A nanobody against a phosphopantetheine attachment site

The target was a phosphopantetheine attachment site from Propionibacteriaceae, possibly one domain of a larger protein: MDEARKALMTAVEDVLYETDLSLANDDTLLKDLGANSIDRVDIIITAMNNLGIRCDLMSFQEARSIGEISEILAAQRA

The starting nanobody was: QVQLVESGGGLVQAGGTLKLSCAASGSITRIYAMAWYRQAPGKQRELVASIWSNGNIEYADSVKGRFTISKDNAENTLYLRMNSLKPEDTAVYYCKAFLEARPRWHSYWGQGTQVTVSS

In silico complex, binder last:
Amino acid sequence: MDEARKALMTAVEDVLYETDLSLANDDTLLKDLGANSIDRVDIIITAMNNLGIRCDLMSFQEARSIGEISEILAAQRA
Amino acid sequence: QVQLVESGGGLVQAGGTLKLSCAASGSITRIYAMAWYRQAPGKQRELVASIWSNGNIEYADSVKGRFTISKDNAENTLYLRMNSLKPEDTAVYYCKAFLEARPRWHSYWGQGTQVTVSS
């Protein structure tokens, strides 16, 4: 979980460039950080690559928050 | 290897219509989403419209009602029909796709096609 969350937050910084993440938590929606729907997919793909996992993007179709996305990423590493 | 190739740009009078195409070629297993972006001189690239594998379509407010995004799944070709064009629609239009090219999901951009709308 912590590794997945860290990889996701790194991906957010890479895609959304200069976003302030100091107040972000598991309930934070990516759209509240400034991500449009396309940015969300970029972030997810980047995070998967950072973790070295191969996962069907359809697994994320309902996930919007940092916590929701991190849980799916963590589950794929098992 | 995957390529996205845009076409259909050009010079058009205000009020006119253009249809842009983006052909996706290569070893593509599935396409998750495709989108049109545009970049006007001196501005950042902005999302114009997107079409998703579940059938959802999104438009930027500035083009809603004037532009129509569509996709030919048999040809893996994305379209943008642009009606009622205005000089402020002048930009390079880019295709973007999220697709599976085994073993991974990838993001690809096309090279862009110029649209110029004269008054």

The site was mostly helical, with target Ile38, Val41, Ile45 and Leu57 forming a hydrophobic strip beside acidic Asp42. Numbering is sequential along each chain, with no antibody scheme. Every structure and binding effect here is a computational prediction, not a measurement.

We begin with tryptophan in place of CDR1 Tyr32, which lay against target Val41, Leu57 and Met58. This variant was predicted to underperform the incumbent, our best design so far. The larger ring touched the same residues, so the contacts left the drop unexplained.

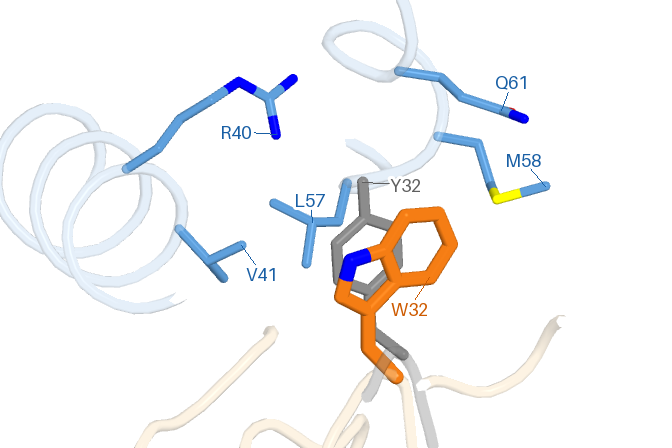
Tryptophan at 32 near target Val41, Leu57 and Met58, with the old side chain gray, the new orange and the target blue. Throughout, dashed lines are the polar contacts of just the one model drawn; a bond that most other predictions lack is treated as absent in the text.

Next came threonine in place of CDR2 Trp52, lysine in place of CDR3 Phe98 and tyrosine in place of CDR3 Trp105. Together, the old rings covered the target's hydrophobic strip. Predicted affinity fell sharply. No reliable binding geometry emerged, perhaps because so much nonpolar surface was exchanged for polar groups.

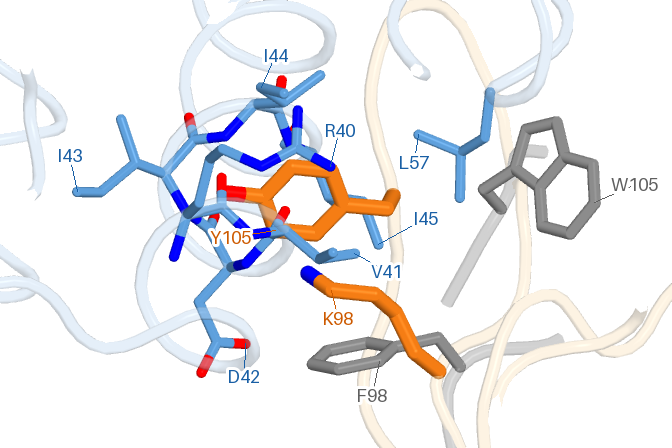
Tyrosine at 105 and lysine at 98, overlaid on the earlier pose near target Val41, Asp42 and Ile45.

Another variant had arginine in place of Ser50, leucine in place of Phe98 and glycine in place of Ser107. Ser50 touched target Ile38, Phe98 covered the strip, and Ser107 hydrogen-bonded to target Asp42. Modelled binding trailed the incumbent's badly. The pose was uncertain, and no single substitution could be blamed.

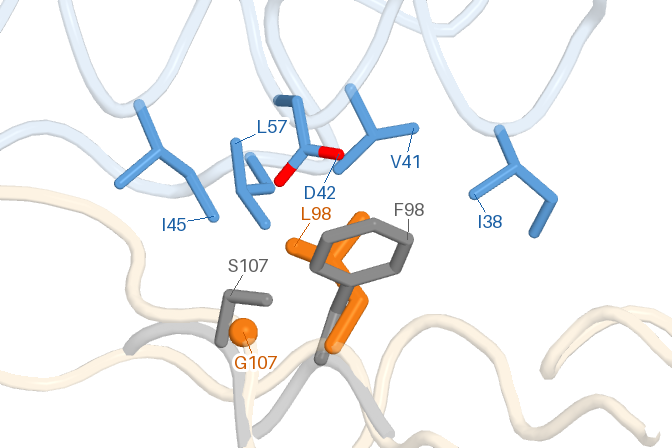
Leucine at 98 and glycine at 107, overlaid on the earlier pose near target Val41, Asp42 and Ile45.

Consider phenylalanine in place of Ser50, valine in place of Lys96 and phenylalanine in place of Trp105. Ser50 and Lys96 touched target Ile38, Lys96 also formed a salt bridge with Asp42, and Trp105 met Ile45, Met48 and Leu57. This binder was predicted to underperform the incumbent. Its placement was unreliable, though valine could not have kept the salt bridge.

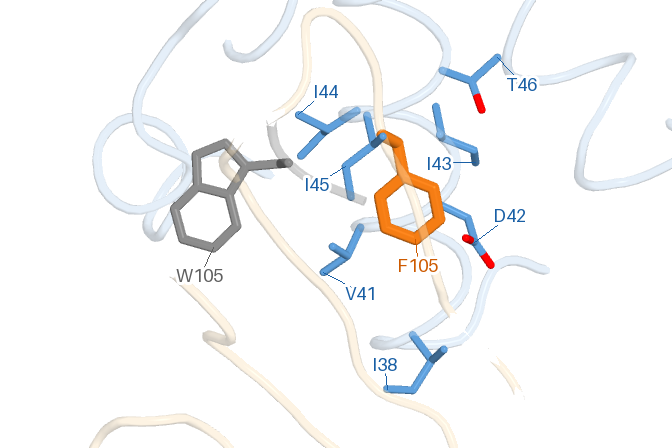
Phenylalanine at 105, overlaid on the earlier pose near target Val41, Asp42 and Ile45.

Within CDR3 came leucine in place of Arg102, glycine in place of Pro103 and glycine in place of His106. Arg102 had no stable partner, Pro103 rested on target Arg54, and His106 grazed Ile45. Predicted affinity rose, and this became the incumbent. The new residues made little contact, and Trp105 lost its packing on target Ile45 and its hydrogen bond to the Cys55 backbone. A more flexible loop, or less positive charge near target Arg54, may have helped.

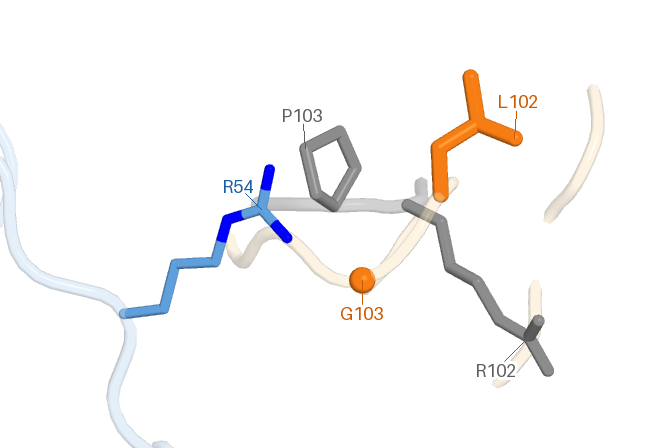
Glycine at 103 and leucine at 102, with target Arg54.

Then came phenylalanine in place of CDR1 Arg30, which formed a salt bridge with target Asp56. Computed binding trailed the incumbent's by a wide margin. The ring found no lasting partner, so in this setting the lost charge pair apparently went uncompensated.

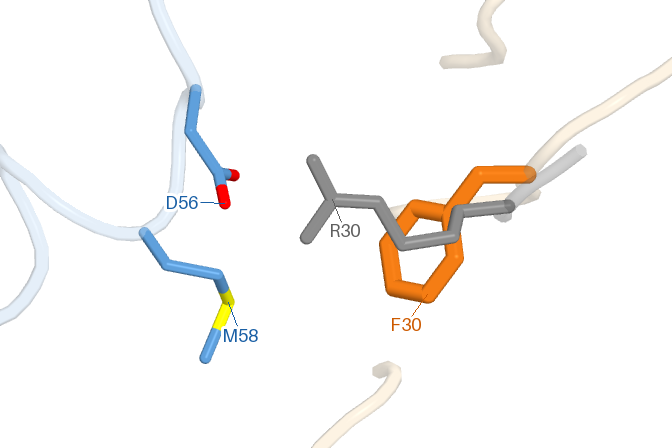
Phenylalanine at 30, with target Asp56 and Met58.

Now take phenylalanine in place of Arg30, the partner of target Asp56, together with leucine in place of Phe98, which touched target Ile38, Val41, Asp42 and Ile45. This binder was predicted to outperform the incumbent by far, and replaced it. Leucine kept those contacts, and Phe30 remained unengaged. Binder Tyr37 gained a hydrogen bond to target Asp39, Lys96 packed against Asp42 and Trp105 regained Ile45, while Tyr32 lost Met58. Only leucine separated this variant from the previous one, so it made the difference, possibly by letting its neighbours settle closer.

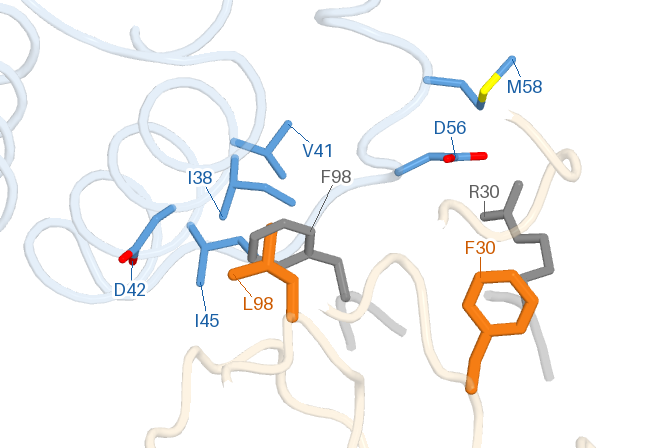
Leucine at 98 and phenylalanine at 30, with target Ile38, Val41, Ile45 and Asp56.

The next substitutions were lysine in place of Ser50, serine in place of Glu58 and aspartate in place of Glu100. Ser50 touched target Ile38, Glu58 hydrogen-bonded to Ser37, and Glu100 had no steady contact. Predicted affinity fell. Lys50 took over the bond to target Ser37 from position 58 and still touched Ile38, while Asp100 paired with Arg54. Those contacts offered no clear explanation.

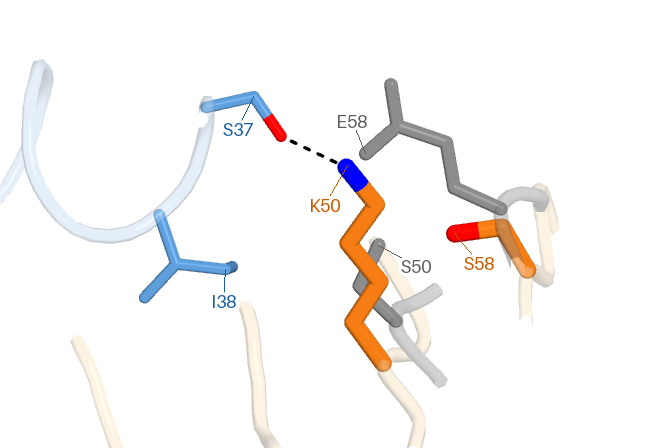
Lysine at 50 and serine at 58, with target Ser37 and Ile38.

We turn to leucine in place of Tyr32, valine in place of Ala35 and phenylalanine in place of Trp105. Tyr32 touched target Val41 and Leu57, Ala35 touched Ile38, and Trp105 covered Ile45, Met48 and Leu57. Modelled binding trailed the incumbent's. Leu32 scarcely reached its partners, and Phe105 packed only against Ile45. Val35 kept target Ile38, but binder Tyr37 and Lys96 lost it, suggesting a looser fit overall.

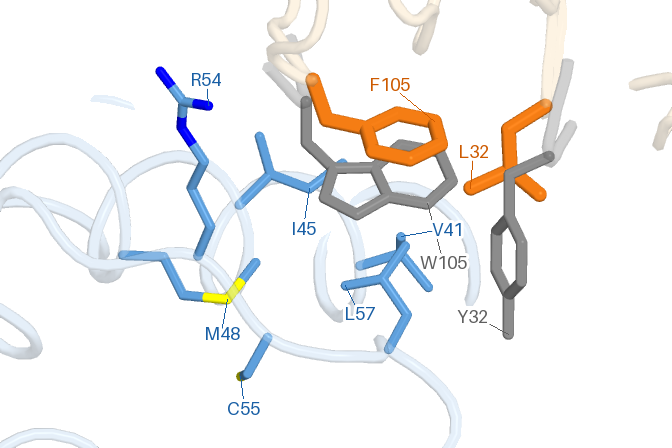
Phenylalanine at 105 and leucine at 32, with target Val41, Ile45, Met48 and Leu57.

Here we had arginine in place of Leu98 and glutamate in place of Trp105, both of which lay on the target's hydrophobic strip. This variant was predicted to underperform the incumbent severely. The pose shifted. Arg98 formed a salt bridge with target Asp42 but left Ile38, and Glu105 hydrogen-bonded to Asn49 but left Met48 and Leu57. The polar gains probably could not repay burying charges against nonpolar surface.

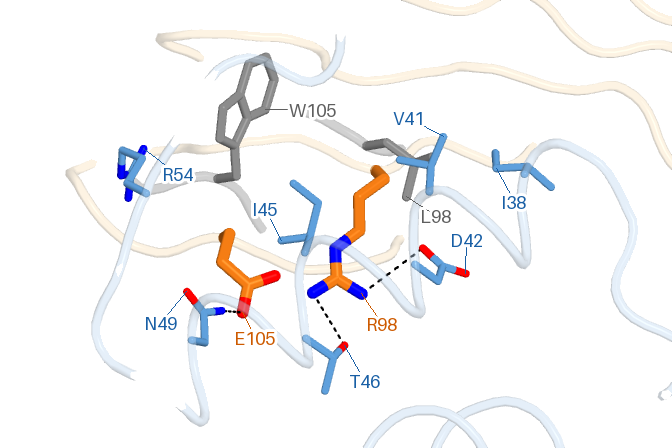
Arginine at 98 and glutamate at 105, with target Ile38, Asp42, Ile45 and Asn49.

Another combination was glutamine in place of Glu100, glutamate in place of Arg104 and phenylalanine in place of Trp105. Glu100 was unengaged, Arg104 brushed target Asn49 and Arg54, and Trp105 covered Ile45, Met48 and Leu57. Predicted affinity dropped. Gln100 stayed free, Glu104 only grazed target Arg54, and Phe105 traded Leu57 for Cys55. Binder Tyr32 and Leu98 also lost some packing, but no single cause stood out.

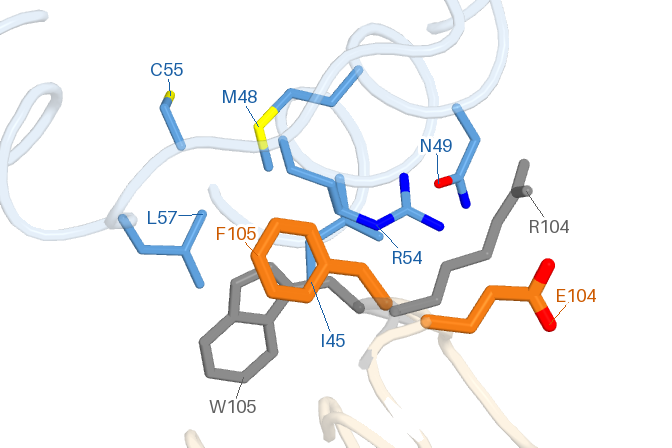
Phenylalanine at 105 and glutamate at 104, with target Ile45, Met48, Arg54 and Cys55.

Back in CDR1 came aspartate in place of Ala33, which lightly touched target Ile38. Computed binding lagged far behind the incumbent's. Aspartate pressed against Ile38, while binder Ala35, Tyr37 and Leu47 lost contacts with target Ile38, Asp39 and Asn36, respectively. A carboxylate against that hydrophobic side chain likely disturbed the surrounding fit.

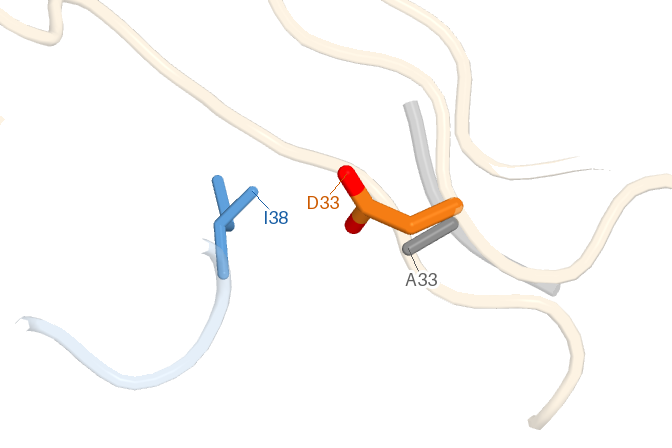
Aspartate at 33, with target Ile38.

Then we had methionine in place of Trp105, whose ring covered target Ile45, Met48 and Leu57 while its backbone hydrogen-bonded to Asn49. This binder was predicted to outperform the incumbent, and succeeded it. Methionine kept that bond, Ile45 and Leu57, and exchanged Met48 for Arg54. Framework Gln44 gained a hydrogen bond to target Glu18, although Tyr32 lost Val41 and Leu98 lost Ile45. A flexible nonpolar chain may have suited this patch better than a rigid ring.

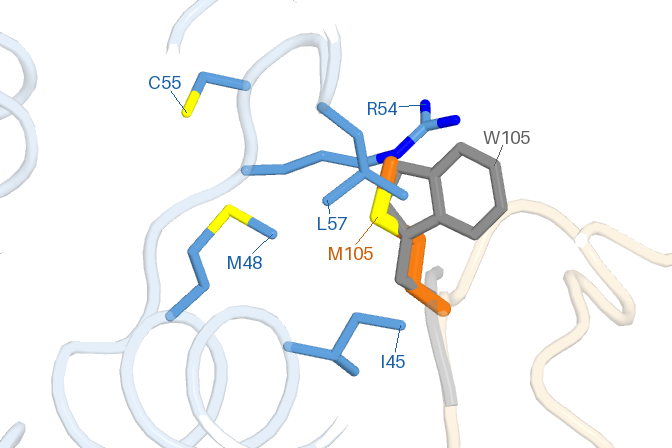
Methionine at 105, with target Ile45, Met48, Arg54 and Leu57.

Next were leucine in place of Trp52, phenylalanine in place of Leu98 and aspartate in place of Ser107. Trp52 and Leu98 both touched target Ile38 and Val41, and Ser107 hydrogen-bonded to Asp42. Predicted affinity fell steeply. Phe98 added target Ile45, but Leu52 lost Ile38, and binder Tyr37 lost Ile38 and Asp39. Asp107 made no stable contact, plausibly repelled by target Asp42.

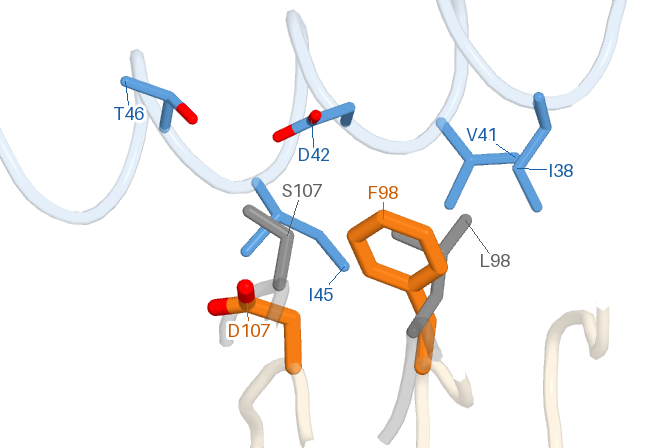
Phenylalanine at 98 and aspartate at 107, with target Ile38, Val41, Asp42 and Ile45.

Consider isoleucine in place of Leu98, asparagine in place of Gly103 and lysine in place of Ser107. Leu98 touched target Ile38, Val41 and Asp42, Gly103 grazed Arg54, and Ser107 bonded to Asp42. Modelled binding trailed the incumbent's by far. Yet Lys107 paired with target Asp42 and hydrogen-bonded to Thr46, and the Asn103 backbone bonded to Arg54. Ile98 traded target Ile38 for Ile45, which may have mattered more than those added bonds.

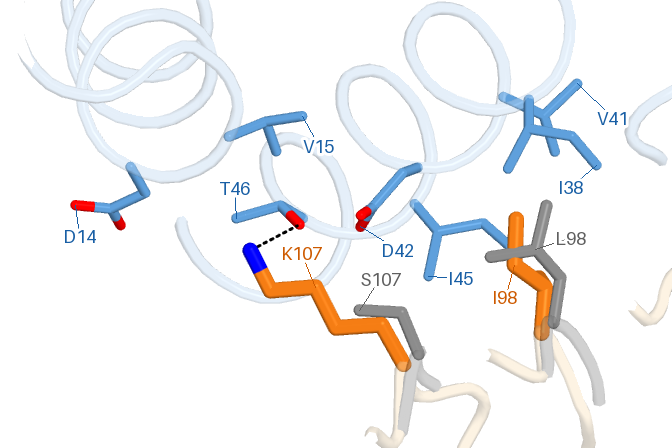
Isoleucine at 98 and lysine at 107, with target Ile38, Asp42, Ile45 and Thr46.

Now take tryptophan in place of Lys96, which lay against target Ile38 and formed a salt bridge with Asp42. This variant was predicted to underperform the incumbent heavily. No dependable pose was found, probably because a bulky neutral ring displaced the acid's charged partner.

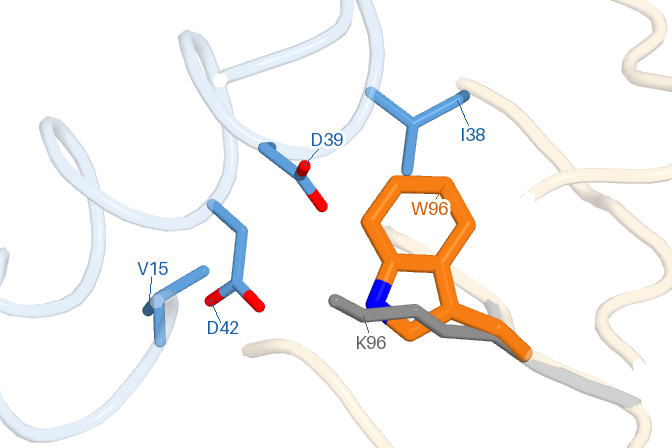
Tryptophan at 96, overlaid on the earlier pose near target Ile38, Asp39 and Asp42.

The best design overall, predicted to bind far better than the start and with a confidently modelled interface, carried Phe30, Leu98, Leu102, Gly103, Met105 and Gly106: QVQLVESGGGLVQAGGTLKLSCAASGSITFIYAMAWYRQAPGKQRELVASIWSNGNIEYADSVKGRFTISKDNAENTLYLRMNSLKPEDTAVYYCKALLEALGRMGSYWGQGTQVTVSS

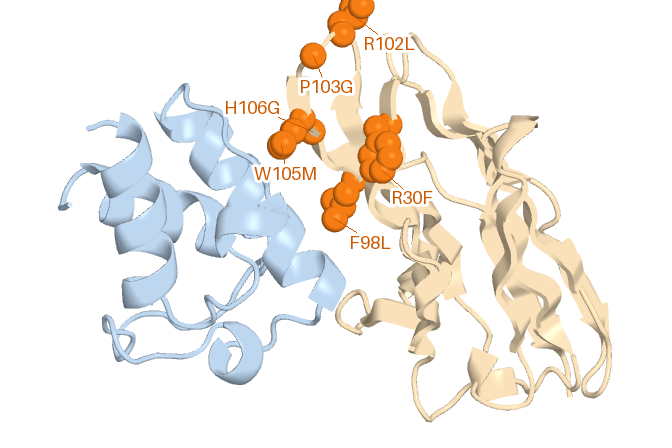
The final complex, target pale blue and binder pale orange, with side chains changed from the start as orange spheres.

So what did this target want? The predictions favored nonpolar cover for its hydrophobic strip: binder Trp52 and Leu98 over target Ile38 and Val41, Met105 over Ile45 and Leu57, and Tyr32 on Leu57. They favored keeping binder residues 33, 35 and 50 small around target Ile38, and meeting target Asp42 with Lys96 and Ser107. In the best model, binder Tyr37, Gln44 and Glu58 supplied hydrogen bonds, and Glu100 paired with target Arg54.

The predictions disfavored charges against the strip, tryptophan at binder position 32 or 96, and phenylalanine at 30 without leucine at 98. Preferences drawn from combined substitutions remained tentative, but extra salt bridges alone were a poor guide to predicted binding.